Let's begin with a glutamate. It sits on a helix of our target, a DUF1033 family protein from Brochothrix, and our starting antibody Fv confronts it with both an arginine and an aspartate.

Here is the target: MHWTVIETESFNEPWWFFEDWREDIISERQLATESLALTAYQSAFERLATTYPYHQVKEQQAAFWCEEEKSFCEECDDDLQVFHGLLLLKDGKSS

And here is the starting Fv: VH: EVKLQESGAELVKPGASVKLSCKASGYTFTKAVMDWVKQRPGQGLEWIGNINPDNGYTNYNEKFKNKATLTVDTSSSTAYMQLSSLTSDDSAVYYCARAPDDDEEEPTNYGRFWGQGTSVTVSS VL: DIVMTQSQKFMSTSVGDRVSITCKASQNIYDLLSWYQQKPGKSPKPLIYWASRRNTGVPDRFTGSRSGTDFTLTISNVQSEDLADYFCEQVLSGPLTFGAGTKLELK

Here is the predicted structure of the unmutated complex.
Amino acid sequence: MHWTVIETESFNEPWWFFEDWREDIISERQLATESLALTAYQSAFERLATTYPYHQVKEQQAAFWCEEEKSFCEECDDDLQVFHGLLLLKDGKSS
Amino acid sequence: EVKLQESGAELVKPGASVKLSCKASGYTFTKAVMDWVKQRPGQGLEWIGNINPDNGYTNYNEKFKNKATLTVDTSSSTAYMQLSSLTSDDSAVYYCARAPDDDEEEPTNYGRFWGQGTSVTVSS
Amino acid sequence: DIVMTQSQKFMSTSVGDRVSITCKASQNIYDLLSWYQQKPGKSPKPLIYWASRRNTGVPDRFTGSRSGTDFTLTISNVQSEDLADYFCEQVLSGPLTFGAGTKLELK
């Protein structure tokens, strides 16, 4: 069993898994047990929820943001919303 | 061993302020959010708010944003809650509680860790 | 705000019984629910996290389950030391909210 807790910074919520999504990873932790992984996930969740006024949850995935945090996307020629993502993966896969 | 040592019981007059403390040990203080919870008999538990000790960011229950002020002193690993303009409705037990901490290597507590509580009694 | 409803304020039981304490969330909270035990004059003791996972040192007779927004704490083979108040807490979003509690009493 291989448990991974991942944090991302992206123009997209983490649950889309677009082709290049791994390029947005800013933190990746491997945990030996489900209990350690759920604790690490919840610890990050509470930290992010205290930091950002908005979030959305989809099972064991979450996105956190503030409206003022935007970054220029050259391909879009526009400022896009930055999302802080949190993922729990089992054997490299979402559930 | 994780410990949250809360300050002692307070007996105070209406209109006064009180500053409660919560000294943490046994974990990295800046790695976990600290929550504060109010408990009155028959009224259950109410979440007051929390603070991230790493950056000082706070989030308050709207009901308490003009009542409570949360701060930390990272050099002493201590969280504080100041309650202002005390009334009899503020008489309660107040808990600090650490959010789940991913810095623990031994799985002895997978959830929120609670202090022993501080009793505040507001009487004329 | 997310309302957590524990409709049973008191439950009477006998040692050796099986009891079930319920908690209903006003909206989907996924598995982001905790159960606590509290005895008079003591702080809450964490029992269950993630709706169904026992905290370290919690006896196997305590089990948590979820069906949609309905959550259940089941205590099998009740012991005298299990006589306490039991609360649920949602940890999906602020303000974090608690059930009003269920007091487990001897018949």

Every structure, and every verdict on binding, is computed rather than measured. Numbering runs sequentially along each chain, not by an antibody scheme. Binder residues are marked VH or VL; the rest are the target's.

## Design 1

Relative to the start, VH V33L + VH Y57F + VL L32Q + VL L92I is predicted to bind far worse. Originally, VH Val33 rests against Arg47, VH Tyr57 against Thr51 and VL Leu92 against Val57, while VL Leu32 grazes Gln42 and Phe45. The variant has no reliable modelled complex, so we can't assign blame.

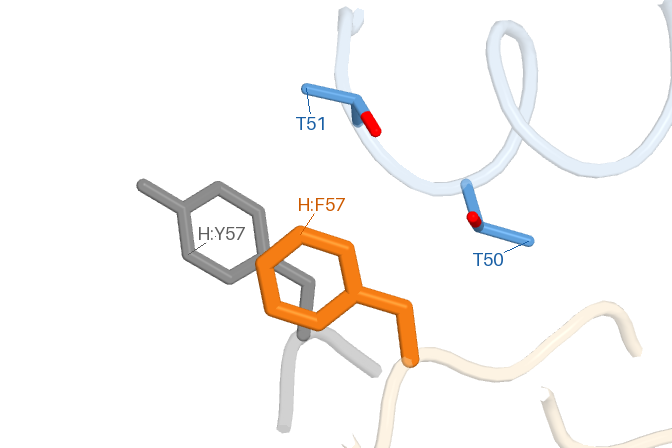
VH Y57F beside Thr50 and Thr51, with the old side chain gray, the new one orange and target residues blue. The close-ups each come from a single predicted structure, whose polar contacts are dashed; the discussion ignores those that don't recur across predictions.

## Design 2

The predicted outcome of VL Y30N + VL L32Y is a gain in binding. In CDR-L1, VL Asn30 gives up a hydrogen bond to the Val57 backbone and packing along Val57 to Glu59. But VL Tyr32 nestles against Tyr41, Phe45 and Val57, hydrogen-bonding to Tyr41 and the Glu59 backbone. Its ring and hydroxyl plausibly outweigh the loss. This becomes the current lead.

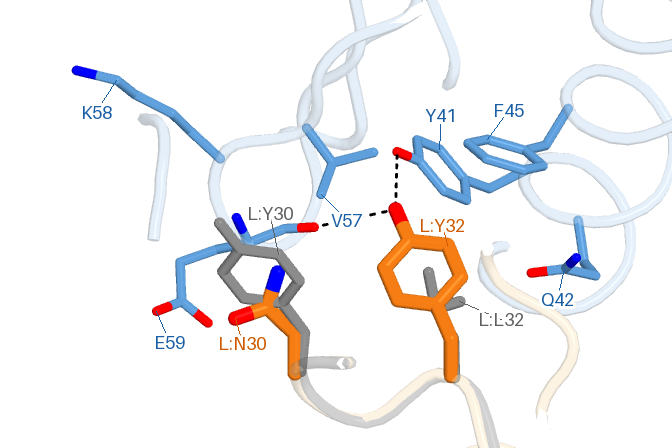
VL Y30N + VL L32Y among Tyr41, Phe45, Val57 and Glu59.

## Design 3

Modelling VH Y57F + VH E104V + VL N30Y + VL Y32L suggests much poorer binding. VH Phe57 still meets Thr51, VH Val104 stays marginal, and VL Tyr30 regains its hydrogen bond. VL Leu32, however, keeps only the tyrosine's Phe45 packing, a likely source of the loss.

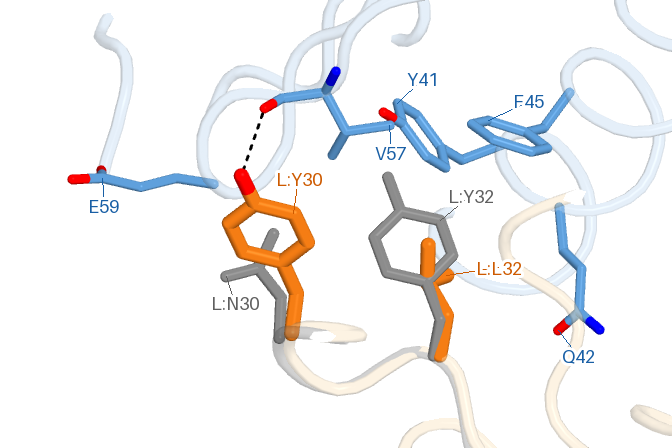
VL N30Y + VL Y32L near Tyr41, Phe45 and Val57.

## Design 4

For VL Y32R, the computed effect on binding is strongly unfavorable. No dependable complex emerges, but this edit stands alone. A flexible, charged chain apparently cannot replace a ring against Tyr41, Phe45 and Val57.

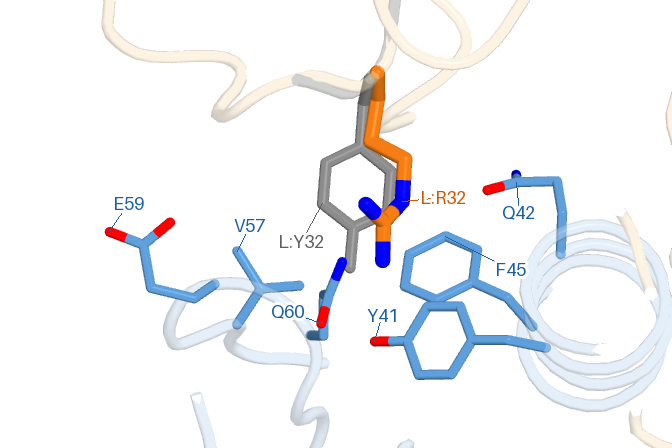
VL Y32R laid onto the earlier pose, near Tyr41, Phe45 and Val57.

## Design 5

Relative to the current lead, VH Y57G + VH T108D + VL N30Y + VL Y32L is expected to bind far worse. VH Gly57 loses the Thr51 packing, and VH residue 108 makes no lasting contact either way. VL Tyr30 again recovers its contacts, seemingly too little to repay those lost with VL Tyr32 and VH Tyr57.

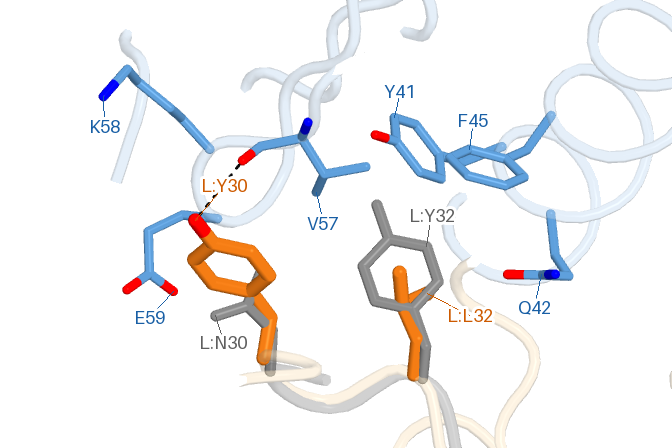
VL N30Y + VL Y32L beside Tyr41, Val57, Lys58 and Glu59.

## Design 6

The expected outcome of VH A99F + VL Y49K + VL W50L + VL S93T is a large loss of binding. In the current lead, VL Tyr49 hydrogen-bonds to Ser35, VL Trp50 covers Leu38, Tyr41 and Gln60, and little VH Ala99 abuts Glu46, our opening glutamate. Lost aromatic surface or crowding could be responsible, but the variant can't be placed reliably.

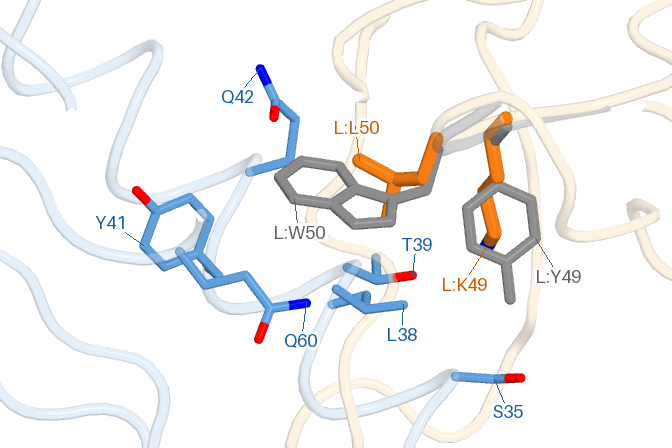
VL Y49K + VL W50L laid onto the earlier pose, near Ser35, Leu38, Tyr41 and Gln60.

## Design 7

Modelling VH D102E + VH R112P + VL N30G + VL Y32N suggests much poorer binding. These edits remove the VL Tyr32 ring and alter two salt-bridge partners: VH Asp102, paired with Arg29, and VH Arg112, paired with Glu46. Without a trustworthy structure, the causes stay entangled.

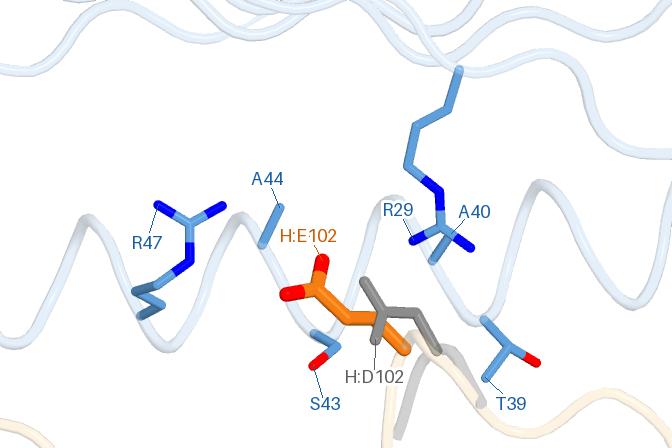
VH D102E near Arg29, Ala40 and Ser43.

## Design 8

For VH A99H + VL R53Q, the predicted effect is strongly unfavorable. VL Gln53 lacks the charge that paired with Glu34, and VH His99 may crowd Glu46, as phenylalanine might have. Both ideas are inferences, since the binding geometry is uncertain.

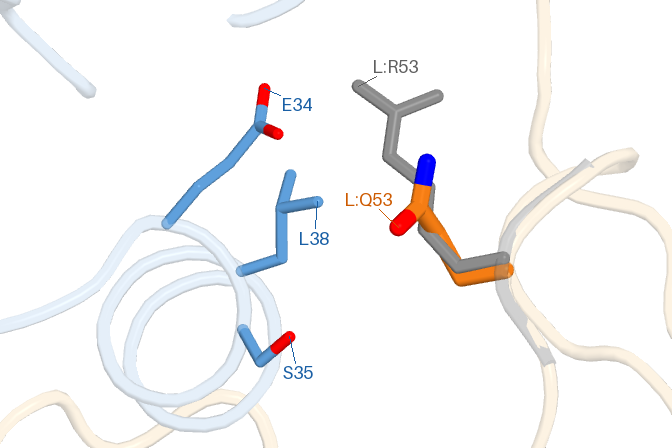
VL R53Q laid onto the earlier pose, near Glu34, Ser35 and Leu38.

## Design 9

Against the current lead, VH N50Q + VH N52Y + VH N59Q + VL W50S is predicted to bind far worse. Beforehand, VH Asn52 touches Thr50, and VH Asn59 hydrogen-bonds to the Ala49 and Thr50 backbone. Larger residues may fit badly there, and serine can't cover what VL Trp50 does. No convincing complex settles the matter.

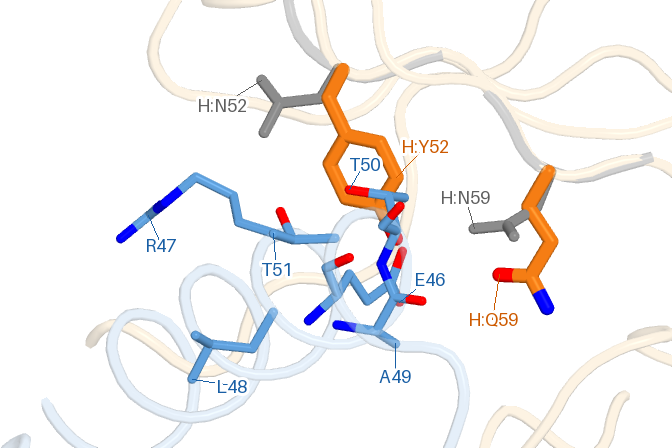
VH N52Y + VH N59Q laid onto the earlier pose, near Ala49, Thr50 and Thr51.

## Design 10

The predicted outcome of VL N30Y is a gain in binding. Where asparagine only brushes the target, tyrosine reaches the Val57 backbone with a hydrogen bond and lies along Val57, Lys58 and Glu59. This is now the current lead. Notice that it differs from the start only by VL L32Y, so each tyrosine has earned its own credit.

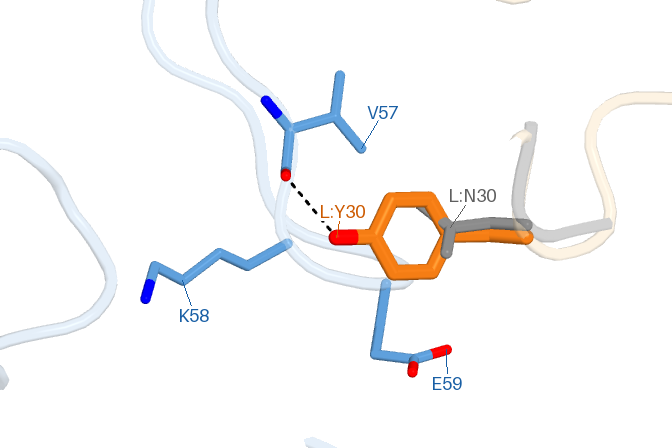
VL N30Y beside Val57, Lys58 and Glu59.

## Design 11

Modelling VH D35L + VH I51T + VL Y32N + VL Y49L suggests poorer binding. VL Asn32 loses the ring's packing and hydrogen bonds, and VL Leu49 lets go of Ser35 and Leu38. Removing VH Asp35 takes a like charge away from Glu46, but any relief appears insufficient.

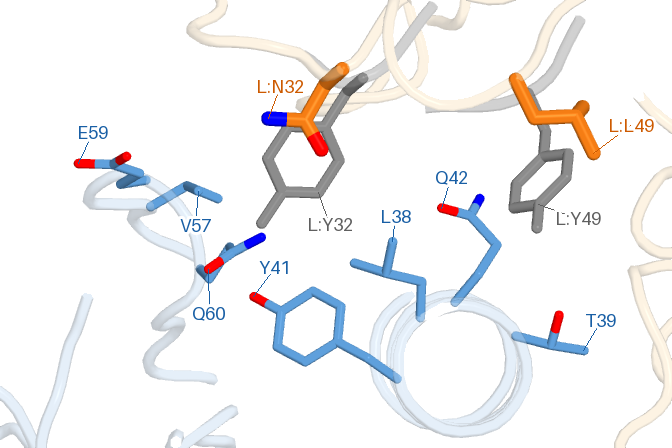
VL Y32N + VL Y49L near Leu38, Tyr41, Val57 and Glu59.

## Design 12

For VH P100S + VH R112L, the computed effect is strongly unfavorable. In CDR-H3, VH Ser100 keeps the Gln42 contact and trades a backbone hydrogen bond with Ser43 for bonds to Glu46. VH Leu112 abandons the Glu46 salt bridge. Perhaps neutral bonds can't replace that charge, or the loop misses proline's stiffness.

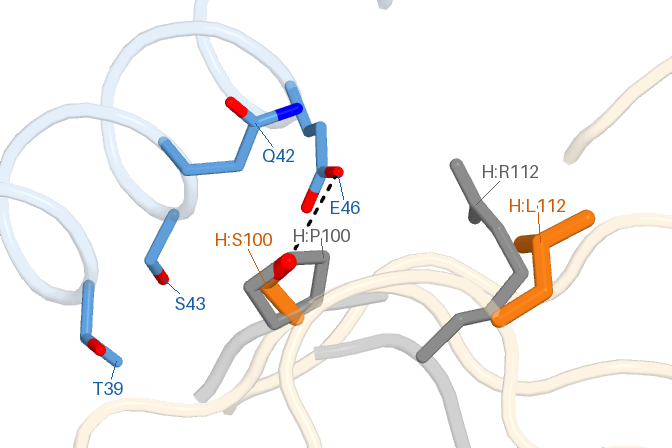
VH P100S + VH R112L near Gln42, Ser43 and Glu46.

## Design 13

Relative to the current lead, VH D101S + VL R53F + VL L92V + VL L96R is predicted to bind better. In CDR-L3, VL Arg96 forms a salt bridge with Glu46 where leucine had no stable contact, and the VL Val91 backbone gains a hydrogen bond to Gln42. VL Phe53 exchanges a salt bridge for packing against Glu34 and Leu38. The other two edited positions keep their contacts. The new charge pair is a tempting explanation, though it isn't isolated. All four edits carry forward.

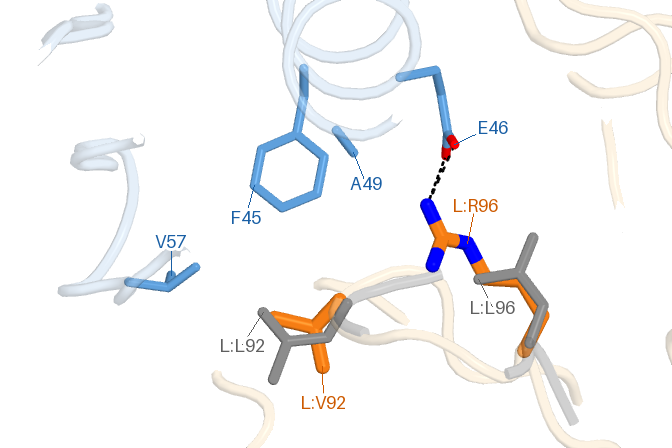
VL L92V + VL L96R near Phe45, Glu46, Ala49 and Val57.

## Design 14

The expected outcome of VH K31R + VH N52L + VL Y32F + VL R96L is a large loss of binding. VH Arg31 stays peripheral, and VH Leu52 adds contact with Arg47. VL Phe32 keeps the packing but, lacking a hydroxyl, loses both hydrogen bonds, while VL Leu96 drops the Glu46 bridge. Either polar loss could matter.

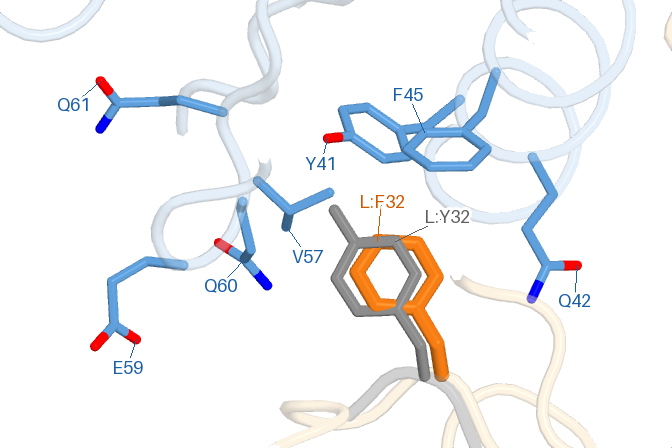
VL Y32F among Tyr41, Phe45, Val57 and Glu59.

## Design 15

Modelling VH S101G + VL R96T suggests much poorer binding. VH residue 101 only skims Thr39 and Ser43 either way, whereas the bridge from VL Arg96 to Glu46 disappears again, along with the VL Val91 bond. That points toward the arginine, although glycine might also loosen CDR-H3.

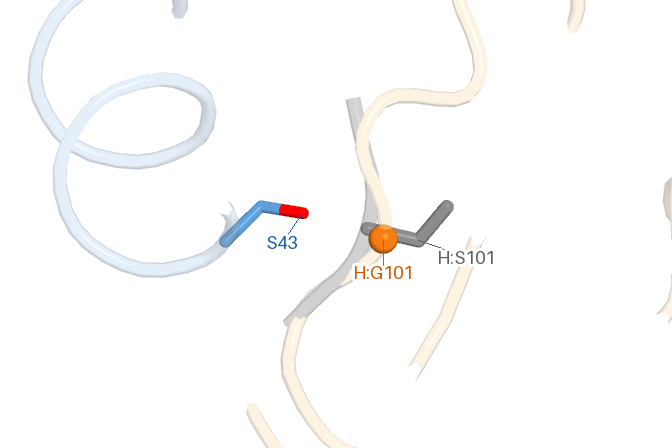
VH S101G beside Ser43.

## Design 16

For VH N55S + VH P107G, the predicted effect on binding is essentially nil. VH Asn55 hardly reaches Thr51, and VH Pro107 leans on Leu36. Both contacts vanish, so they seem dispensable. We keep the current lead.

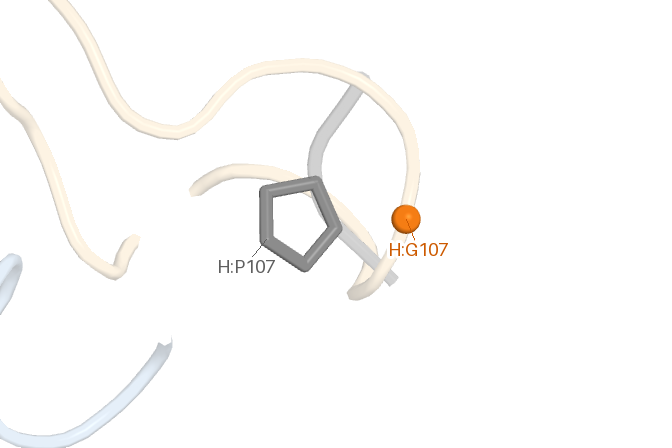
VH P107G, with the old binder laid onto the new pose and no target residue close enough to draw.

## What the target wants

The best overall is design 13, predicted to bind far better than the start. It carries VH D101S + VL L32Y + VL R53F + VL L92V + VL L96R.

Here is its sequence: VH: EVKLQESGAELVKPGASVKLSCKASGYTFTKAVMDWVKQRPGQGLEWIGNINPDNGYTNYNEKFKNKATLTVDTSSSTAYMQLSSLTSDDSAVYYCARAPSDDEEEPTNYGRFWGQGTSVTVSS VL: DIVMTQSQKFMSTSVGDRVSITCKASQNIYDYLSWYQQKPGKSPKPLIYWASFRNTGVPDRFTGSRSGTDFTLTISNVQSEDLADYFCEQVVSGPRTFGAGTKLELK

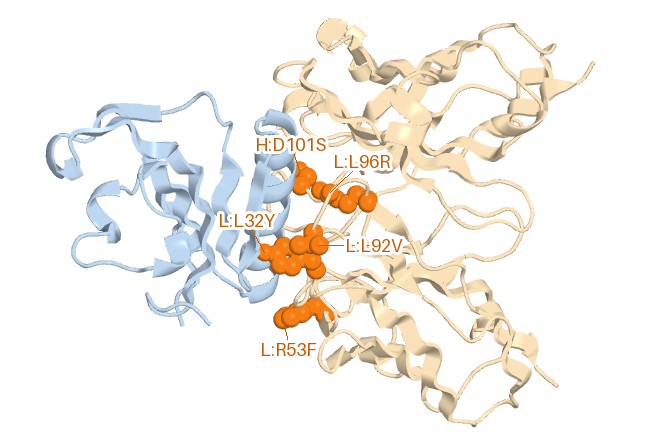
The final complex, with the target pale blue, the binder pale orange and side chains that differ from the start as orange spheres.

Most clearly, the predictions favor two tyrosines: VL Tyr30 along Val57 to Glu59, and VL Tyr32 against Tyr41 and Phe45, each combining ring packing with hydrogen bonding. They also favor a positive charge at our glutamate, Glu46, supplied here by VL Arg96, though that evidence comes from combined edits.

More tentatively, they favor keeping the aromatic VL Tyr49 and VL Trp50 over the helix, the acidic VH Asp102 opposite Arg29, and VH Pro100 and VH Arg112 in CDR-H3. They lean against bulk at VH position 99, against leaving Glu46 without a charged partner and, above all, against replacing VL Tyr32.